A tyrosine on a helix of the eukaryotic large ribosomal subunit protein eL30 lay at the centre of this binding site. Nonpolar and acidic residues flanked it, and an arginine and a glutamine on a neighbouring helix formed one edge.

Target sequence: MVAQKKTKKALENINSRLALVMKSGKYVLGYKQTLKTLRQGKAKLIIIANNTPALRKSEIEYYAMLAKTGVHHYNGNNIELGTACGKYFRVCTLSITDPGDSDIIRSMPSGDATEK

The starting binder was an antibody Fv: VH: DVQLQESGPSLVKPSQTLSLTCSVTGDSISDGFWSWIRKFPGNRLEYMGYVNFKGRTDYNPSLKSRISITRDTSKNQYYLDLNSVTTEDTATYYCANVPMEYWGQGTLVTVSA VL: DIVLTQSPATLSVTPGNSVSLSCRASQSISNYLHWYQQKSHESPRLLIKYASTLESGIPSRFRGRGRGTRFRLSINSVETEDFGMYFCQQLYRPLITFGGGTKLEIK

This is the structural model for those sequences.
Amino acid sequence: MVAQKKTKKALENINSRLALVMKSGKYVLGYKQTLKTLRQGKAKLIIIANNTPALRKSEIEYYAMLAKTGVHHYNGNNIELGTACGKYFRVCTLSITDPGDSDIIRSMPSGDATEK
Amino acid sequence: DVQLQESGPSLVKPSQTLSLTCSVTGDSISDGFWSWIRKFPGNRLEYMGYVNFKGRTDYNPSLKSRISITRDTSKNQYYLDLNSVTTEDTATYYCANVPMEYWGQGTLVTVSA
Amino acid sequence: DIVLTQSPATLSVTPGNSVSLSCRASQSISNYLHWYQQKSHESPRLLIKYASTLESGIPSRFRGRGRGTRFRLSINSVETEDFGMYFCQQLYRPLITFGGGTKLEIK
């Protein structure tokens, strides 16, 4: 697979940073809770799995644009993102409200955490 | 259910400030994005701007020098002030959330000497 | 600014017939387009979100389609309550803009 902006190392780095958010930070999982954090202004970073339905992706991106919250398009499906969050269920979207000890927000690769 | 209601004067003289209130029930304006839109004679709609969850605003550049949108979360109200009006500001003014699922009834404001 | 051009400006139709309304964007806006209906002396009513998603409570005779620069709103078997103004709105950029509207009137 050719993902010119994405590598196995970059995905592994994001997963480790995400795991640290799960341990030390604050977050919500799922579409409805993610939108709620955007409307409340609590969202610091949104992560969207690559198989998120297009309508949900469009709506999240719109609210993120209004809230000036970065969106990272995770290079993995909702199973892989769920696993990266340390969960036994699929995660299509999540909102990080407090990165805790993680540098995930500062470390976002160019073009993956862009605001729209 | 969410309801919005505009209130304010229906007649304003040129060069004065047009001031309107939007009263919101069924949702808190402490969250989300709350906008003003106007409709001119001839059915042209113009987005004016919004105020967000932190009280920060984003205005249509064509109005930026004259517009102020503010809020009072304790009253669950937000406000439009449009300075230095002319007869070209005659329109029906609406408040609405963003992305405009809920609209007020609209209030006609006439700017006339 | 993103300009939305609606056509036709006026569309006359006999109840029971179907119609299609056009909205063209001056640049690609993906699917960031909403459709509104406004009857006389009423506020606008959201019909379609994100080009094709029917808003809750809107009759299934309304259908939105399109992506990029060309969008259409279809009404199958127009009913008498459907007459009024129809507006498209883009939300691709923070500066929201509306089309000039199409008036749907009885023939």

HC and LC mark the antibody's heavy and light chains, and residues without a prefix belong to the target. Numbering is sequential along each chain. All structures and changes in binding came from computation, and none was checked by experiment. Each variant was compared with the baseline, the best design up to that point.

## Variant 1: LC Y32F

In CDR-L1, LC Y32 lay against S58 and hydrogen bonded to its backbone and to E61. With phenylalanine, predicted affinity was about the same, and the baseline stood. The ring contacted S58 and the central tyrosine, Y62, so new packing may have offset the two lost bonds.

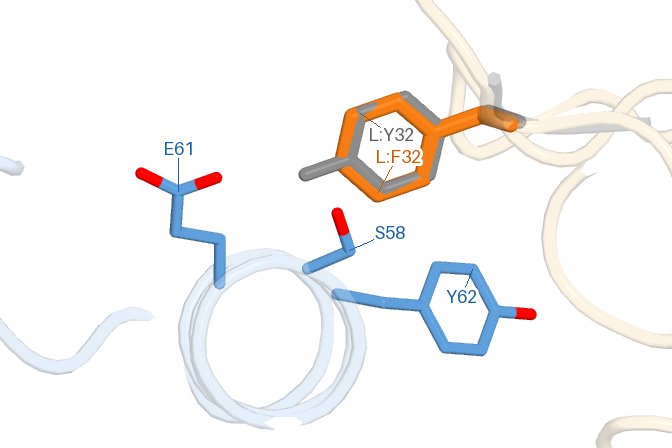
LC Y32F near S58, E61 and Y62, with the old side chain in gray, the new one in orange and target residues in blue. Dashes in these pictures mark polar contacts in a single prediction; some don't hold up in repeat predictions, and the text doesn't count them.

## Variant 2: LC L91S

LC L91, in CDR-L3, rested against Y62. Serine gave higher predicted affinity and entered the baseline. It still touched Y62, while HC Y50 gained a hydrogen bond to the L66 backbone, HC P99 reached Y63, and LC Y32 settled against E61. The smaller side chain probably let the surrounding loops fit the helix more closely.

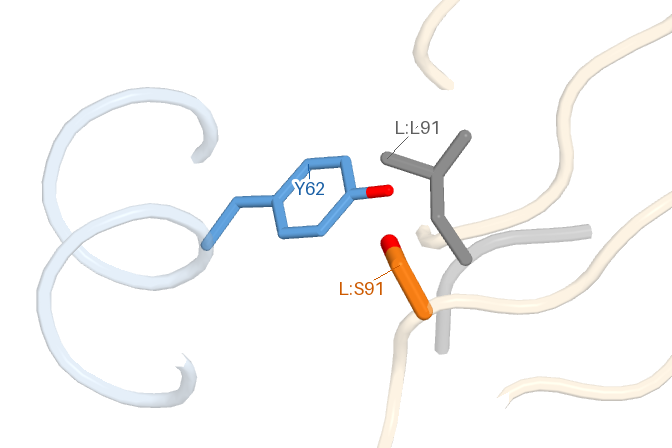
LC L91S beside Y62.

## Variant 3: HC P99K

Lysine replaced a CDR-H3 proline that contacted Y62 and Y63. Predicted affinity was much lower, and proline stayed. The lysine kept the Y63 contact and formed a salt bridge with E59, but this position, HC V98 and LC H34 all lost their packing against Y62. One charge pair apparently could not repay the disruption around that ring.

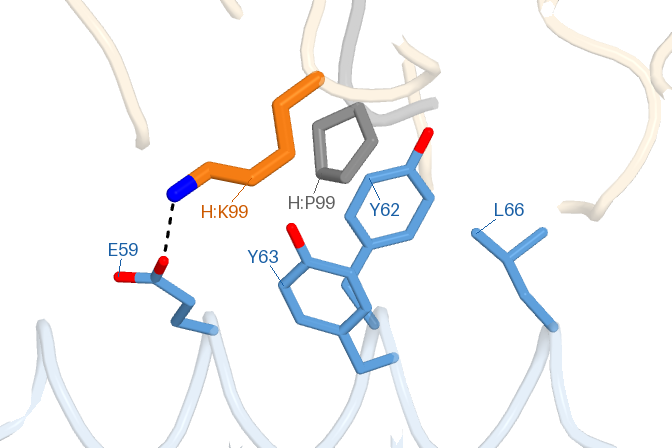
HC P99K with E59, Y62, Y63 and L66.

## Variant 4: HC D31W

HC D31, in CDR-H1, touched R39 and Q40. The tryptophan variant had lower predicted affinity and was dropped. Only the Q40 contact remained, suggesting that a bulky aromatic ring suited this polar edge less well than a short polar side chain.

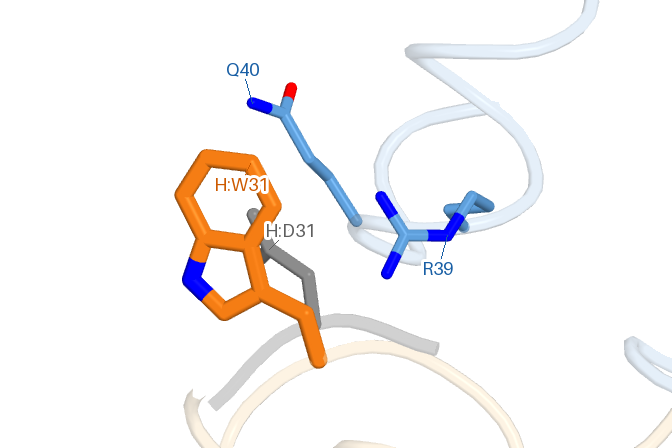
HC D31W beside R39 and Q40.

## Variant 5: HC F53A

The ring of HC F53, in CDR-H2, spanned R39, Q40, G41 and A67. Predicted affinity was higher with alanine, which was carried forward. Alanine touched only Q40, but HC D31 gained a salt bridge with R39 and HC K54 reached G41. Despite its broad contact, the ring may have held its neighbours away from the target.

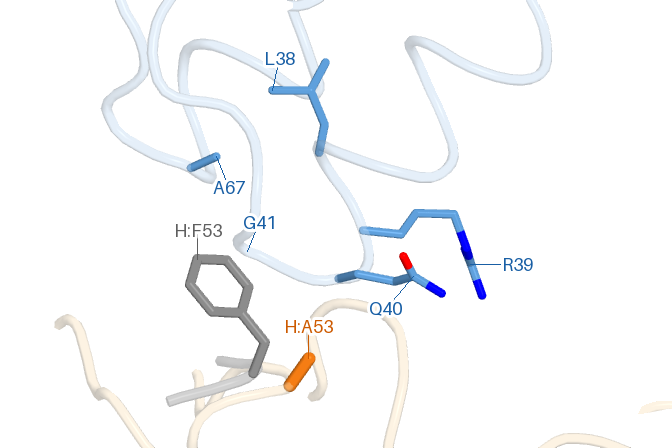
HC F53A with L38, R39, Q40, G41 and A67.

## Variant 6: LC Q89L

LC Q89, in CDR-L3, hydrogen bonded to Y62. Leucine lowered predicted affinity, so glutamine was retained. The new side chain made no lasting target contact, and the salt bridge from HC D31 to R39 also disappeared. Leucine's side chain cannot hydrogen bond, so it likely deprived Y62 of a useful polar partner.

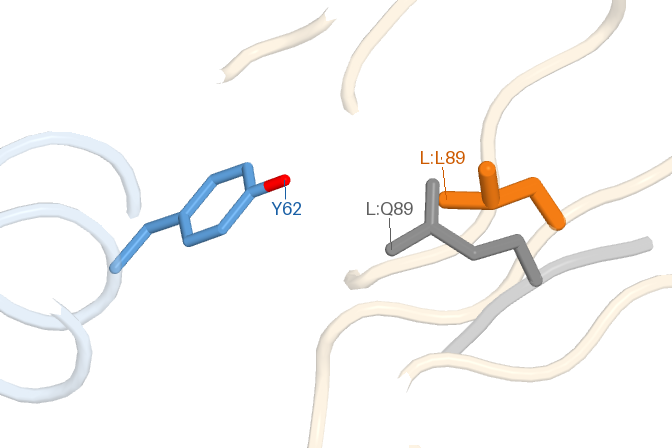
LC Q89L beside Y62.

## Variant 7: LC Y92L

Further along CDR-L3, LC Y92 only grazed M65. Replacement with leucine left predicted affinity essentially unchanged and was not kept. Leucine's contact with M65 was just as faint, so neither residue seemed to contribute much.

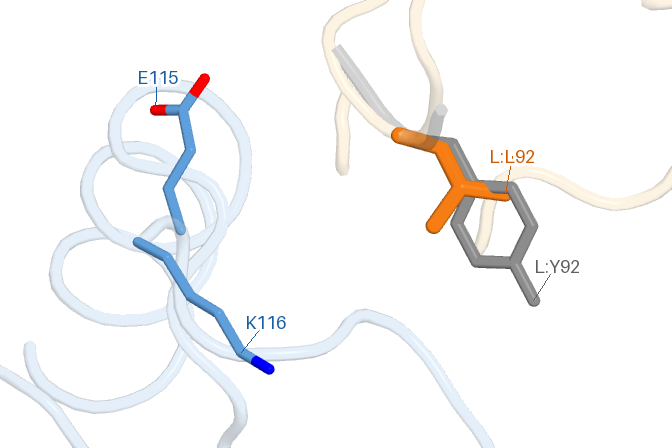
LC Y92L with E115 and K116.

## Variant 8: HC Y50L

HC Y50, in CDR-H2, lay against L66 and hydrogen bonded to its backbone. Predicted affinity was lower with leucine, and tyrosine remained. Leucine scarcely reached L66, and HC D31 lost its hold on R39. The position appeared to need tyrosine's length, its hydroxyl or both.

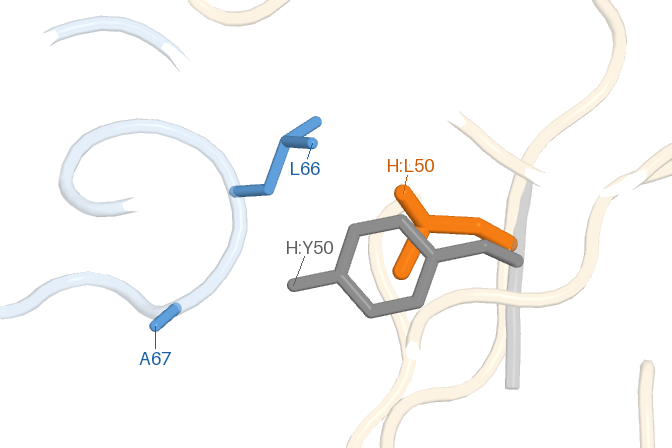
HC Y50L near L66 and A67.

## Variant 9: HC A53F/M100F and LC Y32F/S91L

Before these replacements, HC A53 touched Q40, HC M100 in CDR-H3 brushed Y62, and LC S91 rested against Y62. LC Y32 contacted S58 and E61, with a hydrogen bond to the latter. The combination had much lower predicted affinity and was discarded.

The antibody shifted on the target. HC F53 touched Q40, G41 and A67, LC F32 kept only S58, and the other two positions met Y62 much as before. The salt bridge from HC D31 to R39 broke, and HC R56 approached the similarly charged K68. Restoring two bulky residues plausibly spoiled the fit, although no single replacement could be blamed.

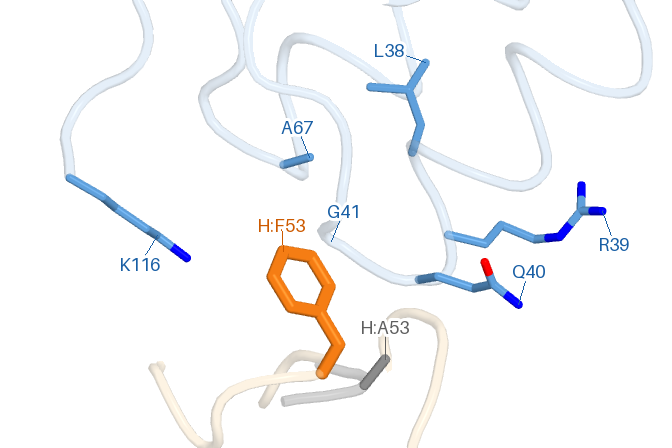
HC A53F with L38, R39, Q40, G41, A67 and K116.

## Variant 10: HC G32Q

HC G32, in CDR-H1, formed a hydrogen bond between its own backbone and that of R39. Glutamine made predicted affinity much lower and was rejected. It lay against R39, but the backbone bond was gone, as was the salt bridge from HC D31. A side chain here probably kept the backbones apart.

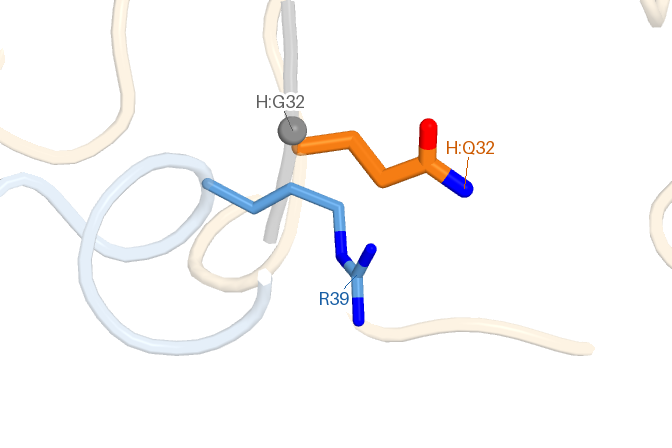
HC G32Q beside R39.

## Variant 11: LC Y32F

In the current baseline, LC Y32 contacted S58 and E61 and hydrogen bonded only to E61. This time phenylalanine gave higher predicted affinity and was adopted. It kept both packing contacts without the bond.

Unlike in variant 1, LC S91 and HC A53 were present, and there was no bond to S58 to lose. That may have made the hydroxyl cheaper to remove, though the contacts did not explain the gain itself.

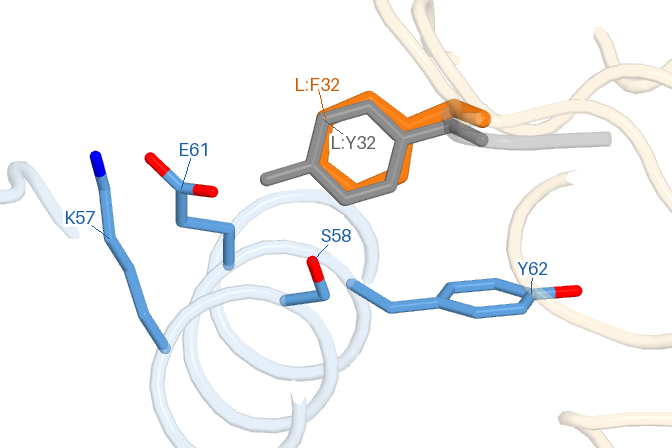
LC Y32F with K57, S58, E61 and Y62.

## Variant 12: HC G32A

Alanine added a single methyl group to HC G32, the backbone partner of R39. Predicted affinity was again much lower, and glycine stayed. Alanine hardly touched R39, and both the backbone bond and a salt bridge from HC D27 to R39 were lost, although HC D31 gained a hydrogen bond to Q40. Together with variant 10, this suggested that the loop had no room for a side chain or needed a backbone shape that favors glycine.

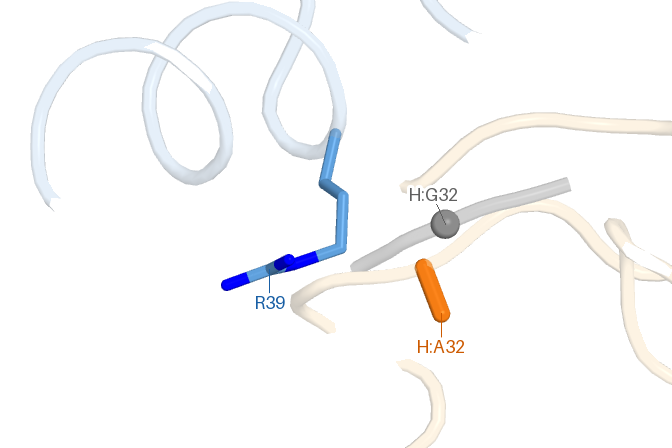
HC G32A beside R39.

## Variant 13: HC D31N/N52G/M100I and LC Y92K

HC D31 contacted R39, while HC N52 in CDR-H2 had no consistent target partner. HC M100 and LC Y92 lightly touched Y62 and M65, respectively. Predicted affinity was higher with the four replacements, and all joined the baseline.

HC N31 contacted R39 and Q40, HC G52 still had no partner, and HC I100 brushed Y62. LC K92 skimmed M65, T114 and E115. Elsewhere, HC P99 gained L66 and HC K54 lost its packing against G41. Small adjustments across several loops may have helped, but their contributions could not be separated.

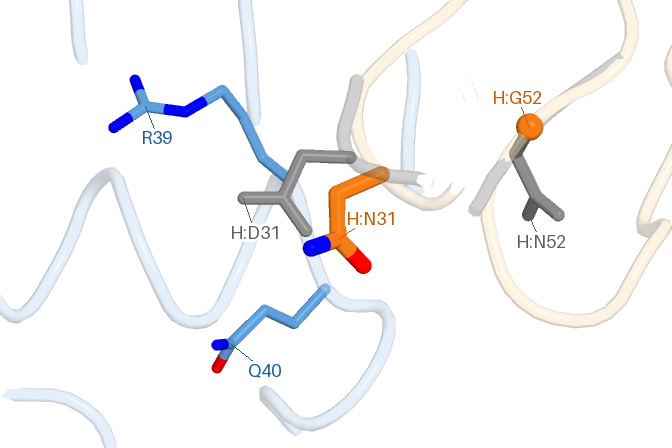
HC D31N/N52G with R39 and Q40.

## Variant 14: LC S91R

Arginine replaced the serine that sat against Y62. Predicted affinity came out lower, so serine was kept. Arginine touched Y62 and formed a salt bridge with E59, but the antibody shifted, losing packing from HC N31 to R39, HC A53 to Q40 and HC D58 to K68. As with leucine, bulk here seemed to disturb the wider fit.

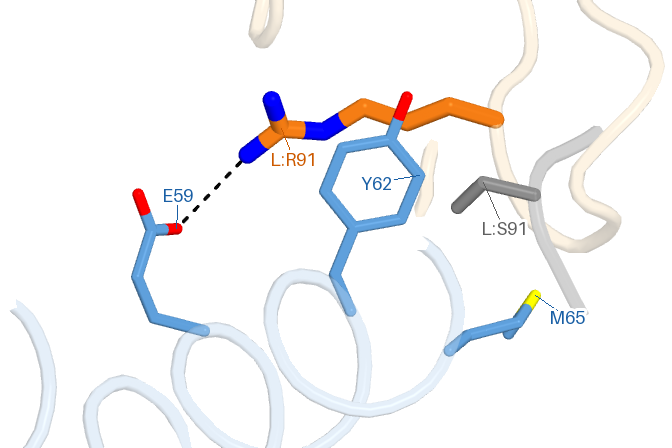
LC S91R with E59, Y62 and M65.

## Variant 15: LC H34F

LC H34, in CDR-L1, also lay against Y62. Phenylalanine made no clear difference to predicted affinity, and histidine remained. The new ring kept the contact, but LC Q89 lost its hydrogen bond to Y62, perhaps cancelling any benefit from a more nonpolar ring.

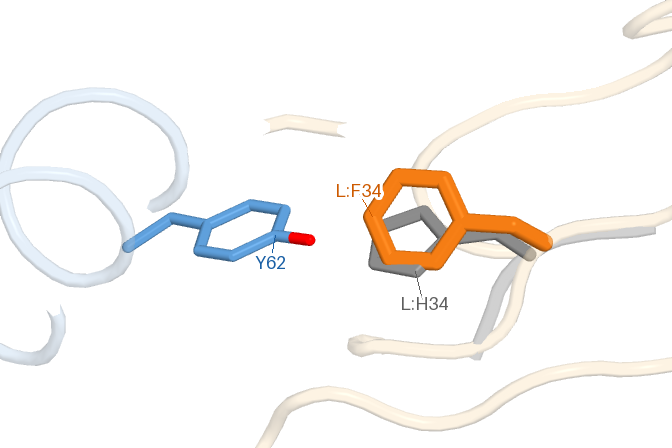
LC H34F beside Y62.

## The final design and the target's preferences

Variant 13 was the best overall, with much higher predicted affinity than the start and a confidently modelled interface. It carried HC D31N/N52G/F53A/M100I and LC Y32F/L91S/Y92K.

Final sequence: VH: DVQLQESGPSLVKPSQTLSLTCSVTGDSISNGFWSWIRKFPGNRLEYMGYVGAKGRTDYNPSLKSRISITRDTSKNQYYLDLNSVTTEDTATYYCANVPIEYWGQGTLVTVSA VL: DIVLTQSPATLSVTPGNSVSLSCRASQSISNFLHWYQQKSHESPRLLIKYASTLESGIPSRFRGRGRGTRFRLSINSVETEDFGMYFCQQSKRPLITFGGGTKLEIK

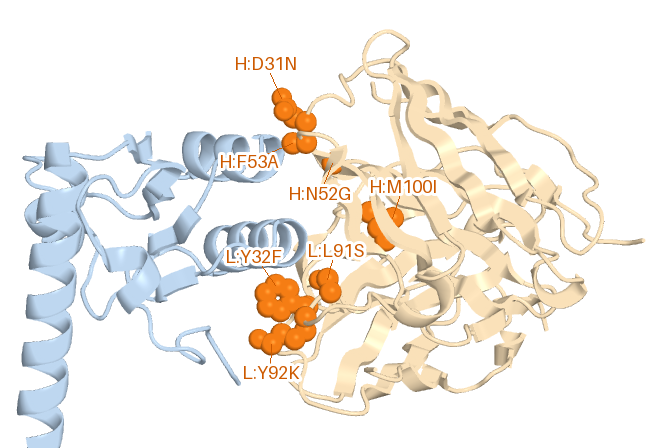
The final complex, with the target in pale blue, the binder in pale orange and side chains that differ from the start as orange spheres.

The predictions favored a close enclosure of Y62. HC V98 and HC P99 lined it along with LC F32, LC H34, LC Y50 and LC S91, while the amide of LC Q89 supplied a hydrogen bond. Further along the helix, the aromatic HC F33 and HC Y50 covered L66, with the tyrosine also bonding to its backbone. At the polar edge, the predictions strongly favored glycine at HC 32 for the backbone bond to R39, next to a short polar residue at HC 31.

Small side chains were preferred at LC 91 and HC 53, and phenylalanine outperformed tyrosine at LC 32 when those were in place. The predictions argued against bulk at HC 31, HC 53 or LC 91, and against leucine in place of HC Y50 or LC Q89. They also disfavored long basic residues at HC 99 or LC 91, where a salt bridge to E59 came at the expense of packing elsewhere.